Client: The target is an AraC family transcriptional regulator from Bacillus, possibly a single domain: MNVNQVKQYSDIRIIEMLQYIQQCCEHITIQEMAEEFNLSQSYLSKYIARKLGKSFREIRQEIRLEKACEMLTGSNSQVDHIAAAVGYQNVEHFIRLFKKNYHLTPHQYRLKNR

The starting antibody Fv, numbered sequentially along each chain, is: VH: EVQLVESGGGLVQPDGSLRLSCAVSGYSSFSLQLYNWIRQTPGKGLEWVASVLNTFLKFYNPSVKGRITISRDGSKNTFYLQMNSLRAEDTAVYYCAKVELKGIIPTKDVWGQGTLVTVSS VL: DIQLTQSPSSLSASVGDRVTITCRASKSVEYSGNNLLNWYQQKPGRAPKLLIYAASKLASGVPSRFSGSGSGTHFTLTISSLQPEDFATYYCQQTGSFPYTFGQGTKVEIK

Computed backbone of the complex, before any changes:
Amino acid sequence: MNVNQVKQYSDIRIIEMLQYIQQCCEHITIQEMAEEFNLSQSYLSKYIARKLGKSFREIRQEIRLEKACEMLTGSNSQVDHIAAAVGYQNVEHFIRLFKKNYHLTPHQYRLKNR
Amino acid sequence: EVQLVESGGGLVQPDGSLRLSCAVSGYSSFSLQLYNWIRQTPGKGLEWVASVLNTFLKFYNPSVKGRITISRDGSKNTFYLQMNSLRAEDTAVYYCAKVELKGIIPTKDVWGQGTLVTVSS
Amino acid sequence: DIQLTQSPSSLSASVGDRVTITCRASKSVEYSGNNLLNWYQQKPGRAPKLLIYAASKLASGVPSRFSGSGSGTHFTLTISSLQPEDFATYYCQQTGSFPYTFGQGTKVEIK
């Protein structure tokens, strides 16, 4: 690996981290991320905030809600099942978060995008 | 099948602004998607302009940094290119493209038809 | 920035000919054992179409007469038996570093 390859890894390592969050969004924690990428939790948290301008939790939330959107339009699964599948045990909390971000309840989103 | 359609192109005066839109329709997957704007001129050929991964990780060509902003509205399945302080060298056909990533490898792409932006001199 | 230089800038060939286009990068485009060099075909009035990704992998629906090879900084696109529909301009692109960059293009004309 030459000097240019080291720079390339620095530039695109955040994409790999996002791939991992995408794959594991229902369970992923900052601790699991830190272990996967061999970093301290403190360093990883700061790195994500600096690179993305958002916290790990905010990014995970966005990814979870996007997964929920696909499940809502691509299946007939009940809303509480979808909430659990994307990582939320409390369906009322999920509905509130979804409405905040999409300006529709999950049920309304399903009806509009079917 | 995924389809992309650009809109918002046209004639604009120097130092003006323009907002391009790319509407994405058809089946969409959960996989990590890179949303791109690429422009083409007879003199410079193809030039990558900007990309956004999902809605939050944005990359810009240094040649347009500070004047151009990419954004994506996941709720409307649309992404945008806001172009400010336009110059003659920004005249081009602008394509939007959606690229599926496997890791960091771009394995599939879908492109729009292109929209012409002309910055009058 | 990684500059990509293609050669030749244009060529004329007959149906059935073997055509080779080269792409040279100013810096390595390798990442984690993968050469992030892609090839595109563009016909007049049309958007580019991905032919080859990761230097040598054939994109879905692309005829097997297209192939790619190379590593590091030197890459080739080969059309083993040129067909009338292969009249187009071909571009290499690197995606190993931001900003992503394209070669200048190679116009293939059929005699």
């Amino acid at each position: 690996m030459n000097v240019n390859q080291v720079k390339q890894y620095s530039d695109i390592r955040i994409i790999e981290m996002l791939q991992y969050i995408q794959q594991c969004c229902e369970h992923i924690t900052i601790q699991e991320m830190a272990e996967e990428f061999n970093l301290s939790q403190s360093y990883l948290s700061k790195y994500i905030a600096r690179k993305l301008g958002k916290s790990f939790r905010e990014i995970r939330q966005e990814i979870r809600l996007e997964k929920a959107c696909e499940m809502l339009t691509g299946s007939n699964s009940q809303v509480d099942h979808i909430a659990a599948a994307v990582g939320y045990q409390n369906v009322e909390h999920f509905i509130r978060l979804f409405k905040k971000n999409y300006h529709l309840t999950p049920h309304q989103y399903r009806l509009k995008n079917r | 099948e995924v389809q992309l359609v650009e809109s918002g192109g046209g004639l604009v005066q120097p130092d003006g602004s323009l907002r391009l839109s790319c509407a994405v329709s058809g089946y969409s997957s959960f996989s990590l998607q890179l949303y791109n704007w690429i422009r083409q001129t007879p003199g410079k050929g193809l030039e990558w302009v900007a990309s956004v991964l999902n809605t939050f990780l944005k990359f810009y060509n240094p040649s347009v940094k500070g004047r151009i902003t990419i954004s994506r509205d996941g709720s409307k399945n649309t992404f945008y290119l806001q172009m400010n302080s336009l110059r003659a060298e920004d005249t081009a056909v602008y394509y939007c493209a959606k690229v599926e990533l496997k890791g960091i490898i771009p394995t599939k792409d879908v492109w729009g038809q292109g929209t012409l932006v002309t910055v009058s001199s | 920035d990684i500059q990509l230089t293609q050669s030749p800038s244009s060529l004329s060939a007959s149906v059935g000919d073997r055509v080779t286009i080269t792409c040279r990068a100013s810096k390595s485009v390798e990442y984690s054992g993968n050469n992030l060099l892609n090839w595109y075909q563009q016909k007049p009035g049309r958007a580019p179409k991905l032919l080859i990704y990761a230097a040598s992998k054939l994109a879905s629906g692309v005829p097997s007469r297209f192939s790619g090879s190379g590593s590091g900084t030197h890459f080739t696109l080969t059309i083993s038996s040129l067909q009338p529909e292969d009249f187009a301009t071909y571009y290499c692109q690197q995606t190993g570093s931001f900003p992503y960059t394209f070669g200048q293009g190679t116009k293939v004309e059929i005699k």

Consultant: All structures and binding outcomes here are computed predictions, not measurements.

Client: What's the verdict on heavy-chain F30K and L57M?

Consultant: Unfavorable: weaker predicted binding. Phe30 lies against the target's Glu66, Lys67 and Glu70, whereas lysine makes only a backbone hydrogen bond to target Gln22. Met57 keeps the target's Ile14 and Leu52 but loses Leu18. Reduced packing may explain the drop, and the starting design remains the current lead.

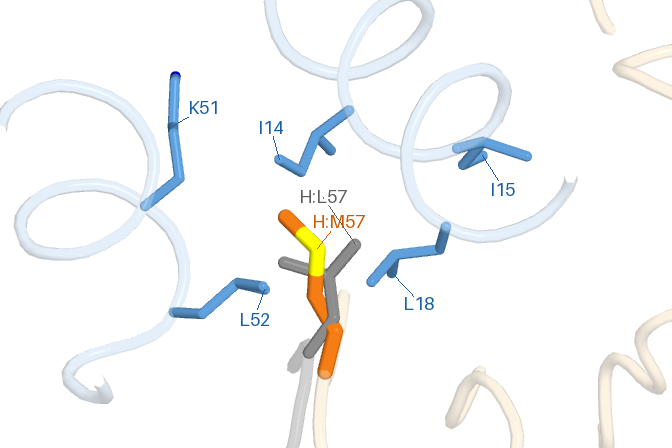
Heavy-chain L57M near target Ile14, Leu18 and Leu52, with the old side chain gray, the new one orange and target residues blue. Dashes in these pictures mark polar contacts in a single prediction; the text follows the consensus of the predictions, so the two can differ.

Client: Do heavy-chain S28T and I105L with light-chain G96L strengthen, weaken or preserve binding?

Consultant: They strengthen it, by this estimate. Light-chain Gly96 only grazes target Ile12, while leucine supplies a hydrophobic side chain that rests on target Tyr9. Neither heavy-chain replacement makes steady contact, though indirect contributions are possible. All three enter the current lead.

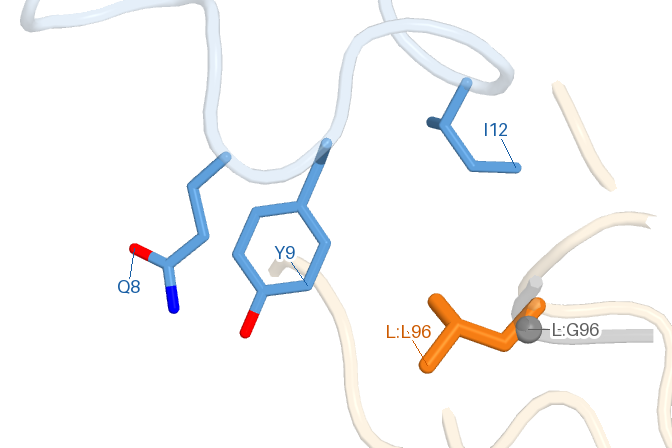
Light-chain G96L beside target Gln8, Tyr9 and Ile12.

Client: Is the variant with heavy-chain L57F, K102Q and G103H a stronger binder?

Consultant: No, it's predicted to be weaker. Phe57 trades the target's Ile14 and Leu52 for Leu18, Ile59 and Ile63. His103 loses glycine's backbone hydrogen bond to target Gln19, and Gln102 has no steady contact. The antibody shifts, perhaps to accommodate the added bulk. We keep the current lead.

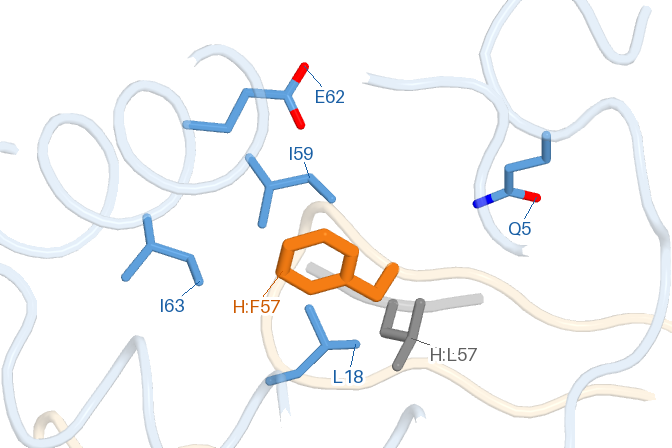
Heavy-chain L57F near target Leu18, Ile59 and Ile63, with the old binder overlaid on the new pose.

Client: True or false: with heavy-chain L57F and L101F plus light-chain Y31F, the antibody binds less well than the current lead.

Consultant: True, in the prediction. Light-chain Phe31 still covers the target's Tyr9 and Ile12, but lacks the hydroxyl that bonds to Glu16. Heavy-chain Phe101 loses a backbone hydrogen bond to target Gln19. Phe57 reaches the target's Leu18 and Ile59 while neighboring Phe56 loses both, suggesting that the rings compete. None is kept.

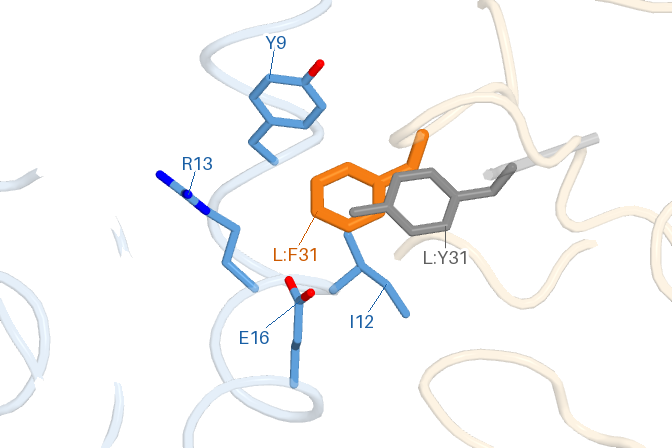
Light-chain Y31F near target Tyr9, Ile12, Arg13 and Glu16.

Client: What would you expect heavy-chain F30Y, F59L and I104L to do to binding?

Consultant: Probably nothing much, as modelled. Tyr30 preserves phenylalanine's packing and adds a hydrogen bond to the backbone of target Gln22. Leu104 extends from target Ile12 to Ile15 and Glu16, and Leu59 makes no steady contact. The extra contacts bring no clear gain, so the current lead stands.

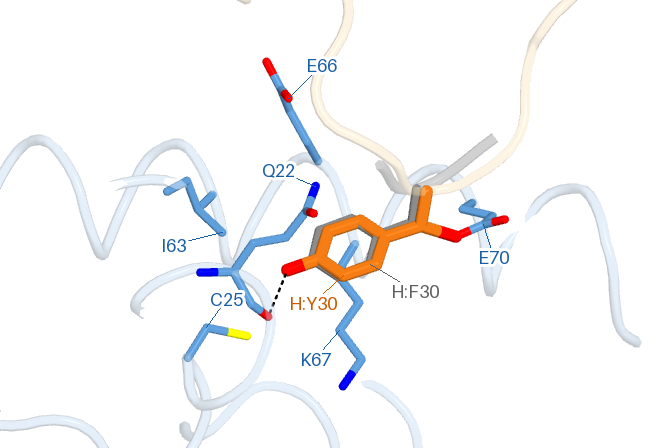
Heavy-chain F30Y among target Gln22, Ile63, Glu66, Lys67 and Glu70.

Client: What's the verdict on heavy-chain N54H and F59L?

Consultant: Favorable: much stronger predicted binding. Asn54 hydrogen-bonds to target Glu66. Histidine keeps that bond, adds one to target Gln22 and lays its ring against Ile63 and Glu66, a plausible fit for a partly polar, partly greasy site. Residue 59 only brushes target Asp11 either way. The mutations aren't tested separately, and both join the current lead.

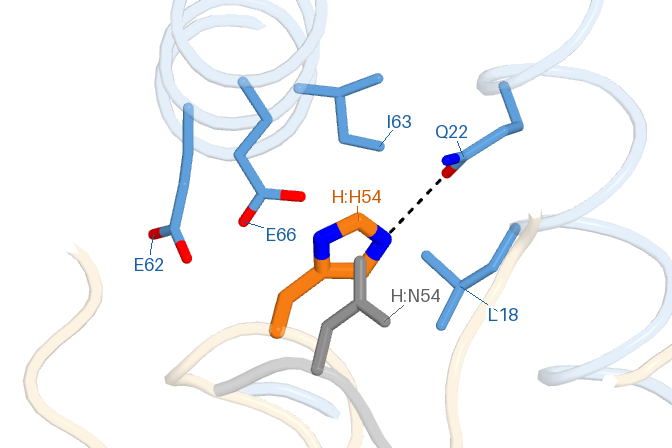
Heavy-chain N54H near target Gln22, Ile63 and Glu66.

Client: What's your estimate for heavy-chain F56L and L57D with light-chain S28R: stronger, weaker or unchanged?

Consultant: Far weaker, by this estimate, and there is no reliable pose to read contacts from. In the current lead, heavy-chain Phe56 and Leu57 cover the target's Ile14, Leu18, Leu52 and Ile59, while light-chain Ser28 has no steady contact. Shrinking the ring and putting a charge against that hydrophobic patch could both be costly. We discard this design.

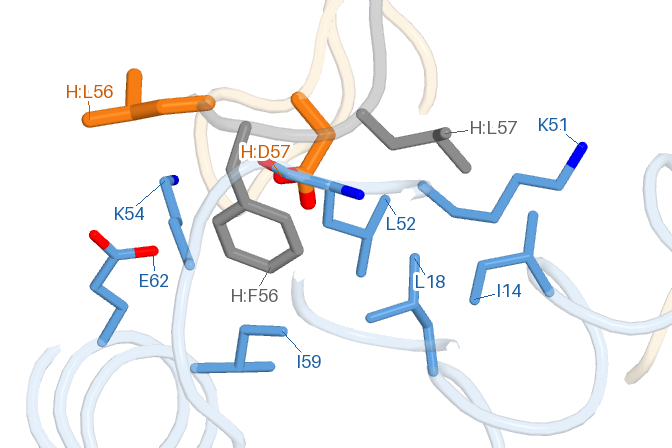
Heavy-chain F56L and L57D with target Ile14, Leu18, Leu52 and Ile59.

Client: Does the variant with heavy-chain L32T and F56Y bind more strongly?

Consultant: No, it's predicted to bind more weakly. Leu32 rests on the target's Gln19 and Gln22, which the shorter threonine scarcely reaches. Tyr56 retains the target's Leu18, Ile59 and Glu62 but loses Leu52 and Lys54, perhaps because a hydroxyl suits that hydrophobic site poorly. The current lead stays.

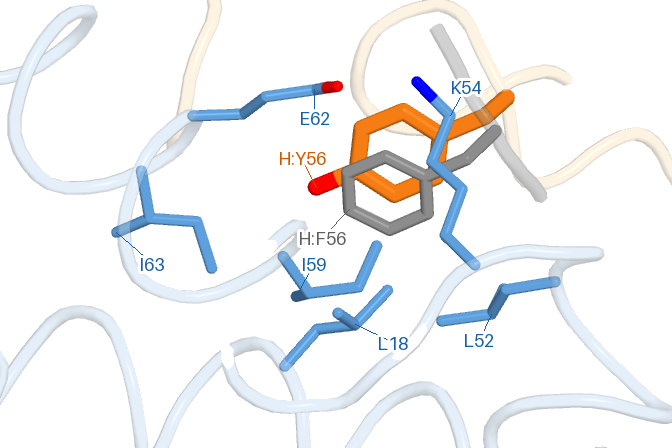
Heavy-chain F56Y among target Leu18, Leu52, Lys54, Ile59 and Glu62.

Client: True or false: heavy-chain L53G with light-chain L36Y weakens binding relative to the current lead.

Consultant: True, and the predicted loss is large. Light-chain Tyr36 packs against target Ile12, which leucine only skims. But heavy-chain Gly53 gives up leucine's contact with target Leu18, and nearby His54 loses target Ile63. Glycine may leave a gap and loosen the CDR-H2 loop. Neither mutation is kept.

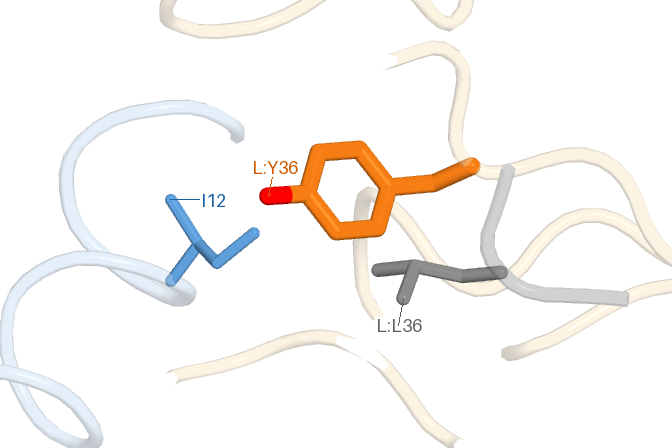
Light-chain L36Y beside target Ile12.

Client: What would you expect from heavy-chain L57A and light-chain F98L?

Consultant: Probably much weaker binding, the prediction says. Heavy-chain Leu57 spans the target's Ile14, Leu18 and Leu52, while alanine hardly reaches Leu52 alone. Light-chain residue 98 contacts target Asp11 either way. An underfilled hydrophobic patch is a plausible reason, though the mutations aren't separated. The current lead holds.

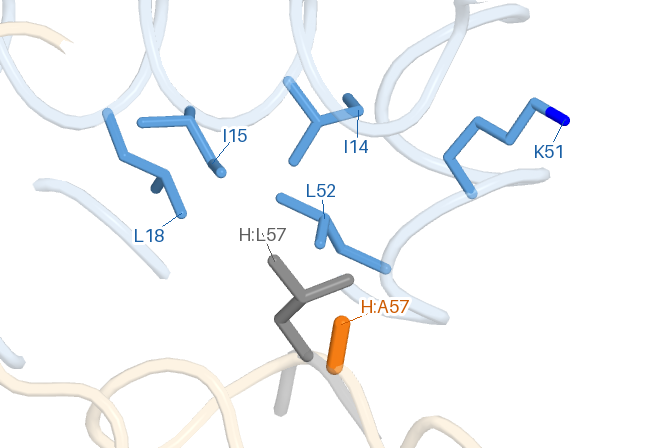
Heavy-chain L57A near target Ile14, Leu18 and Leu52.

Client: What's the verdict on heavy-chain S31T, L53I and H54Y?

Consultant: Favorable: stronger predicted binding. Tyr54 gives up histidine's hydrogen bond to target Glu66 but keeps the one to Gln22, and its larger ring covers Glu62 as well as Ile63 and Glu66. Ile53 switches from target Leu18 to Ile15, while heavy-chain Leu32 picks up Leu18. Thr31, like serine, only grazes target Gln22. Broader packing may be the benefit, and all three join the current lead.

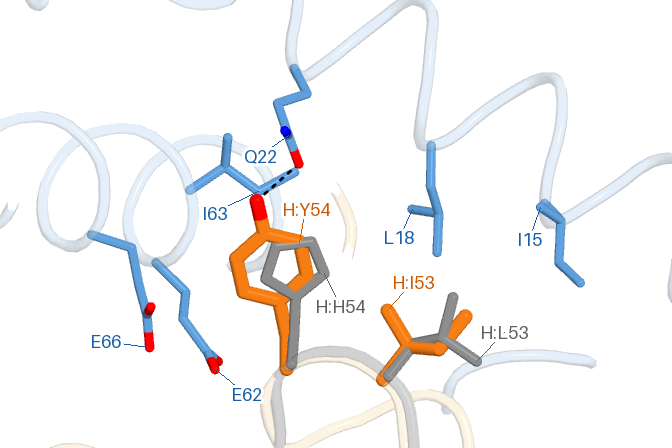
Heavy-chain H54Y and L53I near target Ile15, Leu18, Gln22, Glu62, Ile63 and Glu66.

Client: Would heavy-chain Y27M, S29A and T55L strengthen, weaken or preserve binding?

Consultant: Weaken it greatly, by this estimate. Tyr27 hydrogen-bonds to target Glu70 and packs against Gly74, but methionine finds no steady contact. Thr55 bonds to the target's Lys54 and Glu62, whereas leucine, lacking a hydroxyl, merely brushes Glu66. Residue 29 stays marginal. Losing both polar anchors probably matters, and the current lead is unchanged.

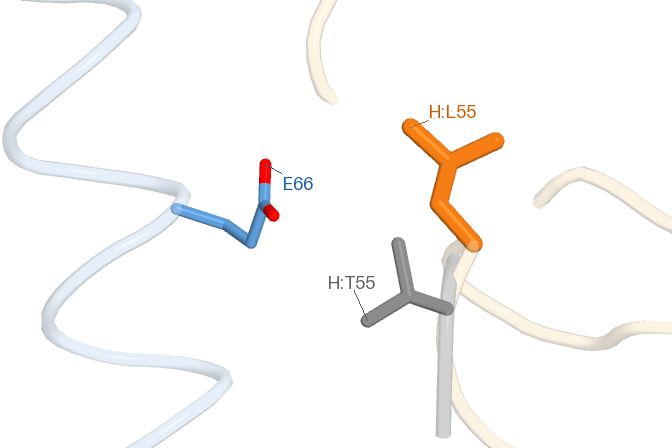
Heavy-chain T55L near target Glu66, with the old binder overlaid on the new pose.

Client: Is the variant with heavy-chain L59F and light-chain L96N a stronger binder?

Consultant: No, it's predicted to bind about as well. Heavy-chain Phe59 settles against the target's Asp11 and Ile15, where leucine only grazes Asp11. Light-chain Asn96 loses leucine's packing on target Tyr9. The effects may cancel, or both may be small. We keep the current lead.

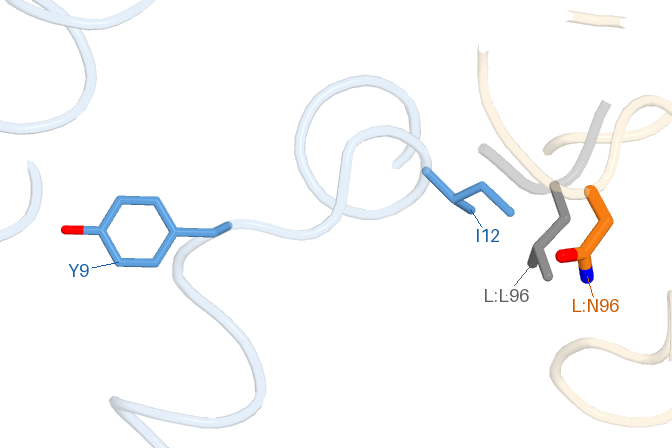
Light-chain L96N near target Tyr9 and Ile12.

Client: True or false: with heavy-chain Y27F and L32I plus light-chain L96I, the antibody binds less well than the current lead.

Consultant: False; it's predicted to bind about as well. Heavy-chain Ile32 keeps leucine's contacts with the target's Leu18, Gln19 and Gln22, and light-chain Ile96 still rests on target Tyr9. Heavy-chain Phe27 loses the hydrogen bond to target Glu70 and packs against Thr73 instead, so that bond seems dispensable here. The current lead stays.

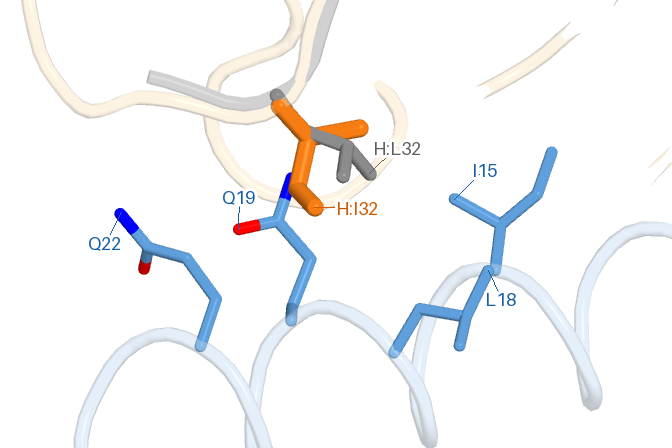
Heavy-chain L32I near target Leu18, Gln19 and Gln22.

Client: Which design is best overall?

Consultant: The one carrying heavy-chain S28T, S31T, L53I, N54Y, F59L and I105L with light-chain G96L. Its modelled interface is confident, and its predicted binding is far stronger than the starting design's: VH: EVQLVESGGGLVQPDGSLRLSCAVSGYTSFTLQLYNWIRQTPGKGLEWVASVIYTFLKLYNPSVKGRITISRDGSKNTFYLQMNSLRAEDTAVYYCAKVELKGILPTKDVWGQGTLVTVSS VL: DIQLTQSPSSLSASVGDRVTITCRASKSVEYSGNNLLNWYQQKPGRAPKLLIYAASKLASGVPSRFSGSGSGTHFTLTISSLQPEDFATYYCQQTLSFPYTFGQGTKVEIK

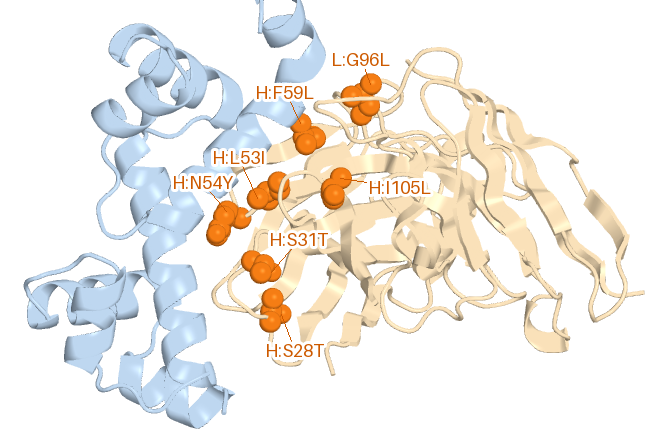
The final complex, with the target pale blue, the binder pale orange and side chains that differ from the start as orange spheres.

Client: What does this target want from a binder?

Consultant: The predictions favor hydrophobic cover for the target's Ile14, Ile15, Leu18, Leu52 and Ile59, supplied by heavy-chain Ile53, Phe56 and Leu57. They also favor a hydrogen-bonding ring at heavy-chain 54, between the target's Gln22, Ile63 and Glu66, with aromatics at 27 and 30 and leucine or isoleucine at 32.

The favored design keeps polar partners around that core: heavy-chain Thr55 for target Lys54 and Glu62, framework Arg72 for a salt bridge to target Glu66, and the CDR-H3 backbone at 101 and 103 for target Gln19. Light-chain Tyr31 covers the target's Tyr9 and Ile12 and bonds to Glu16. Heavy-chain 59 and light-chain 96 appear more tolerant.

Since the mutations come in groups, individual blame is uncertain. Still, the predictions disfavor designs that strip the side chain from heavy-chain 53, replace Phe56, make 57 smaller, bulkier or charged, or remove the polar anchor at 55.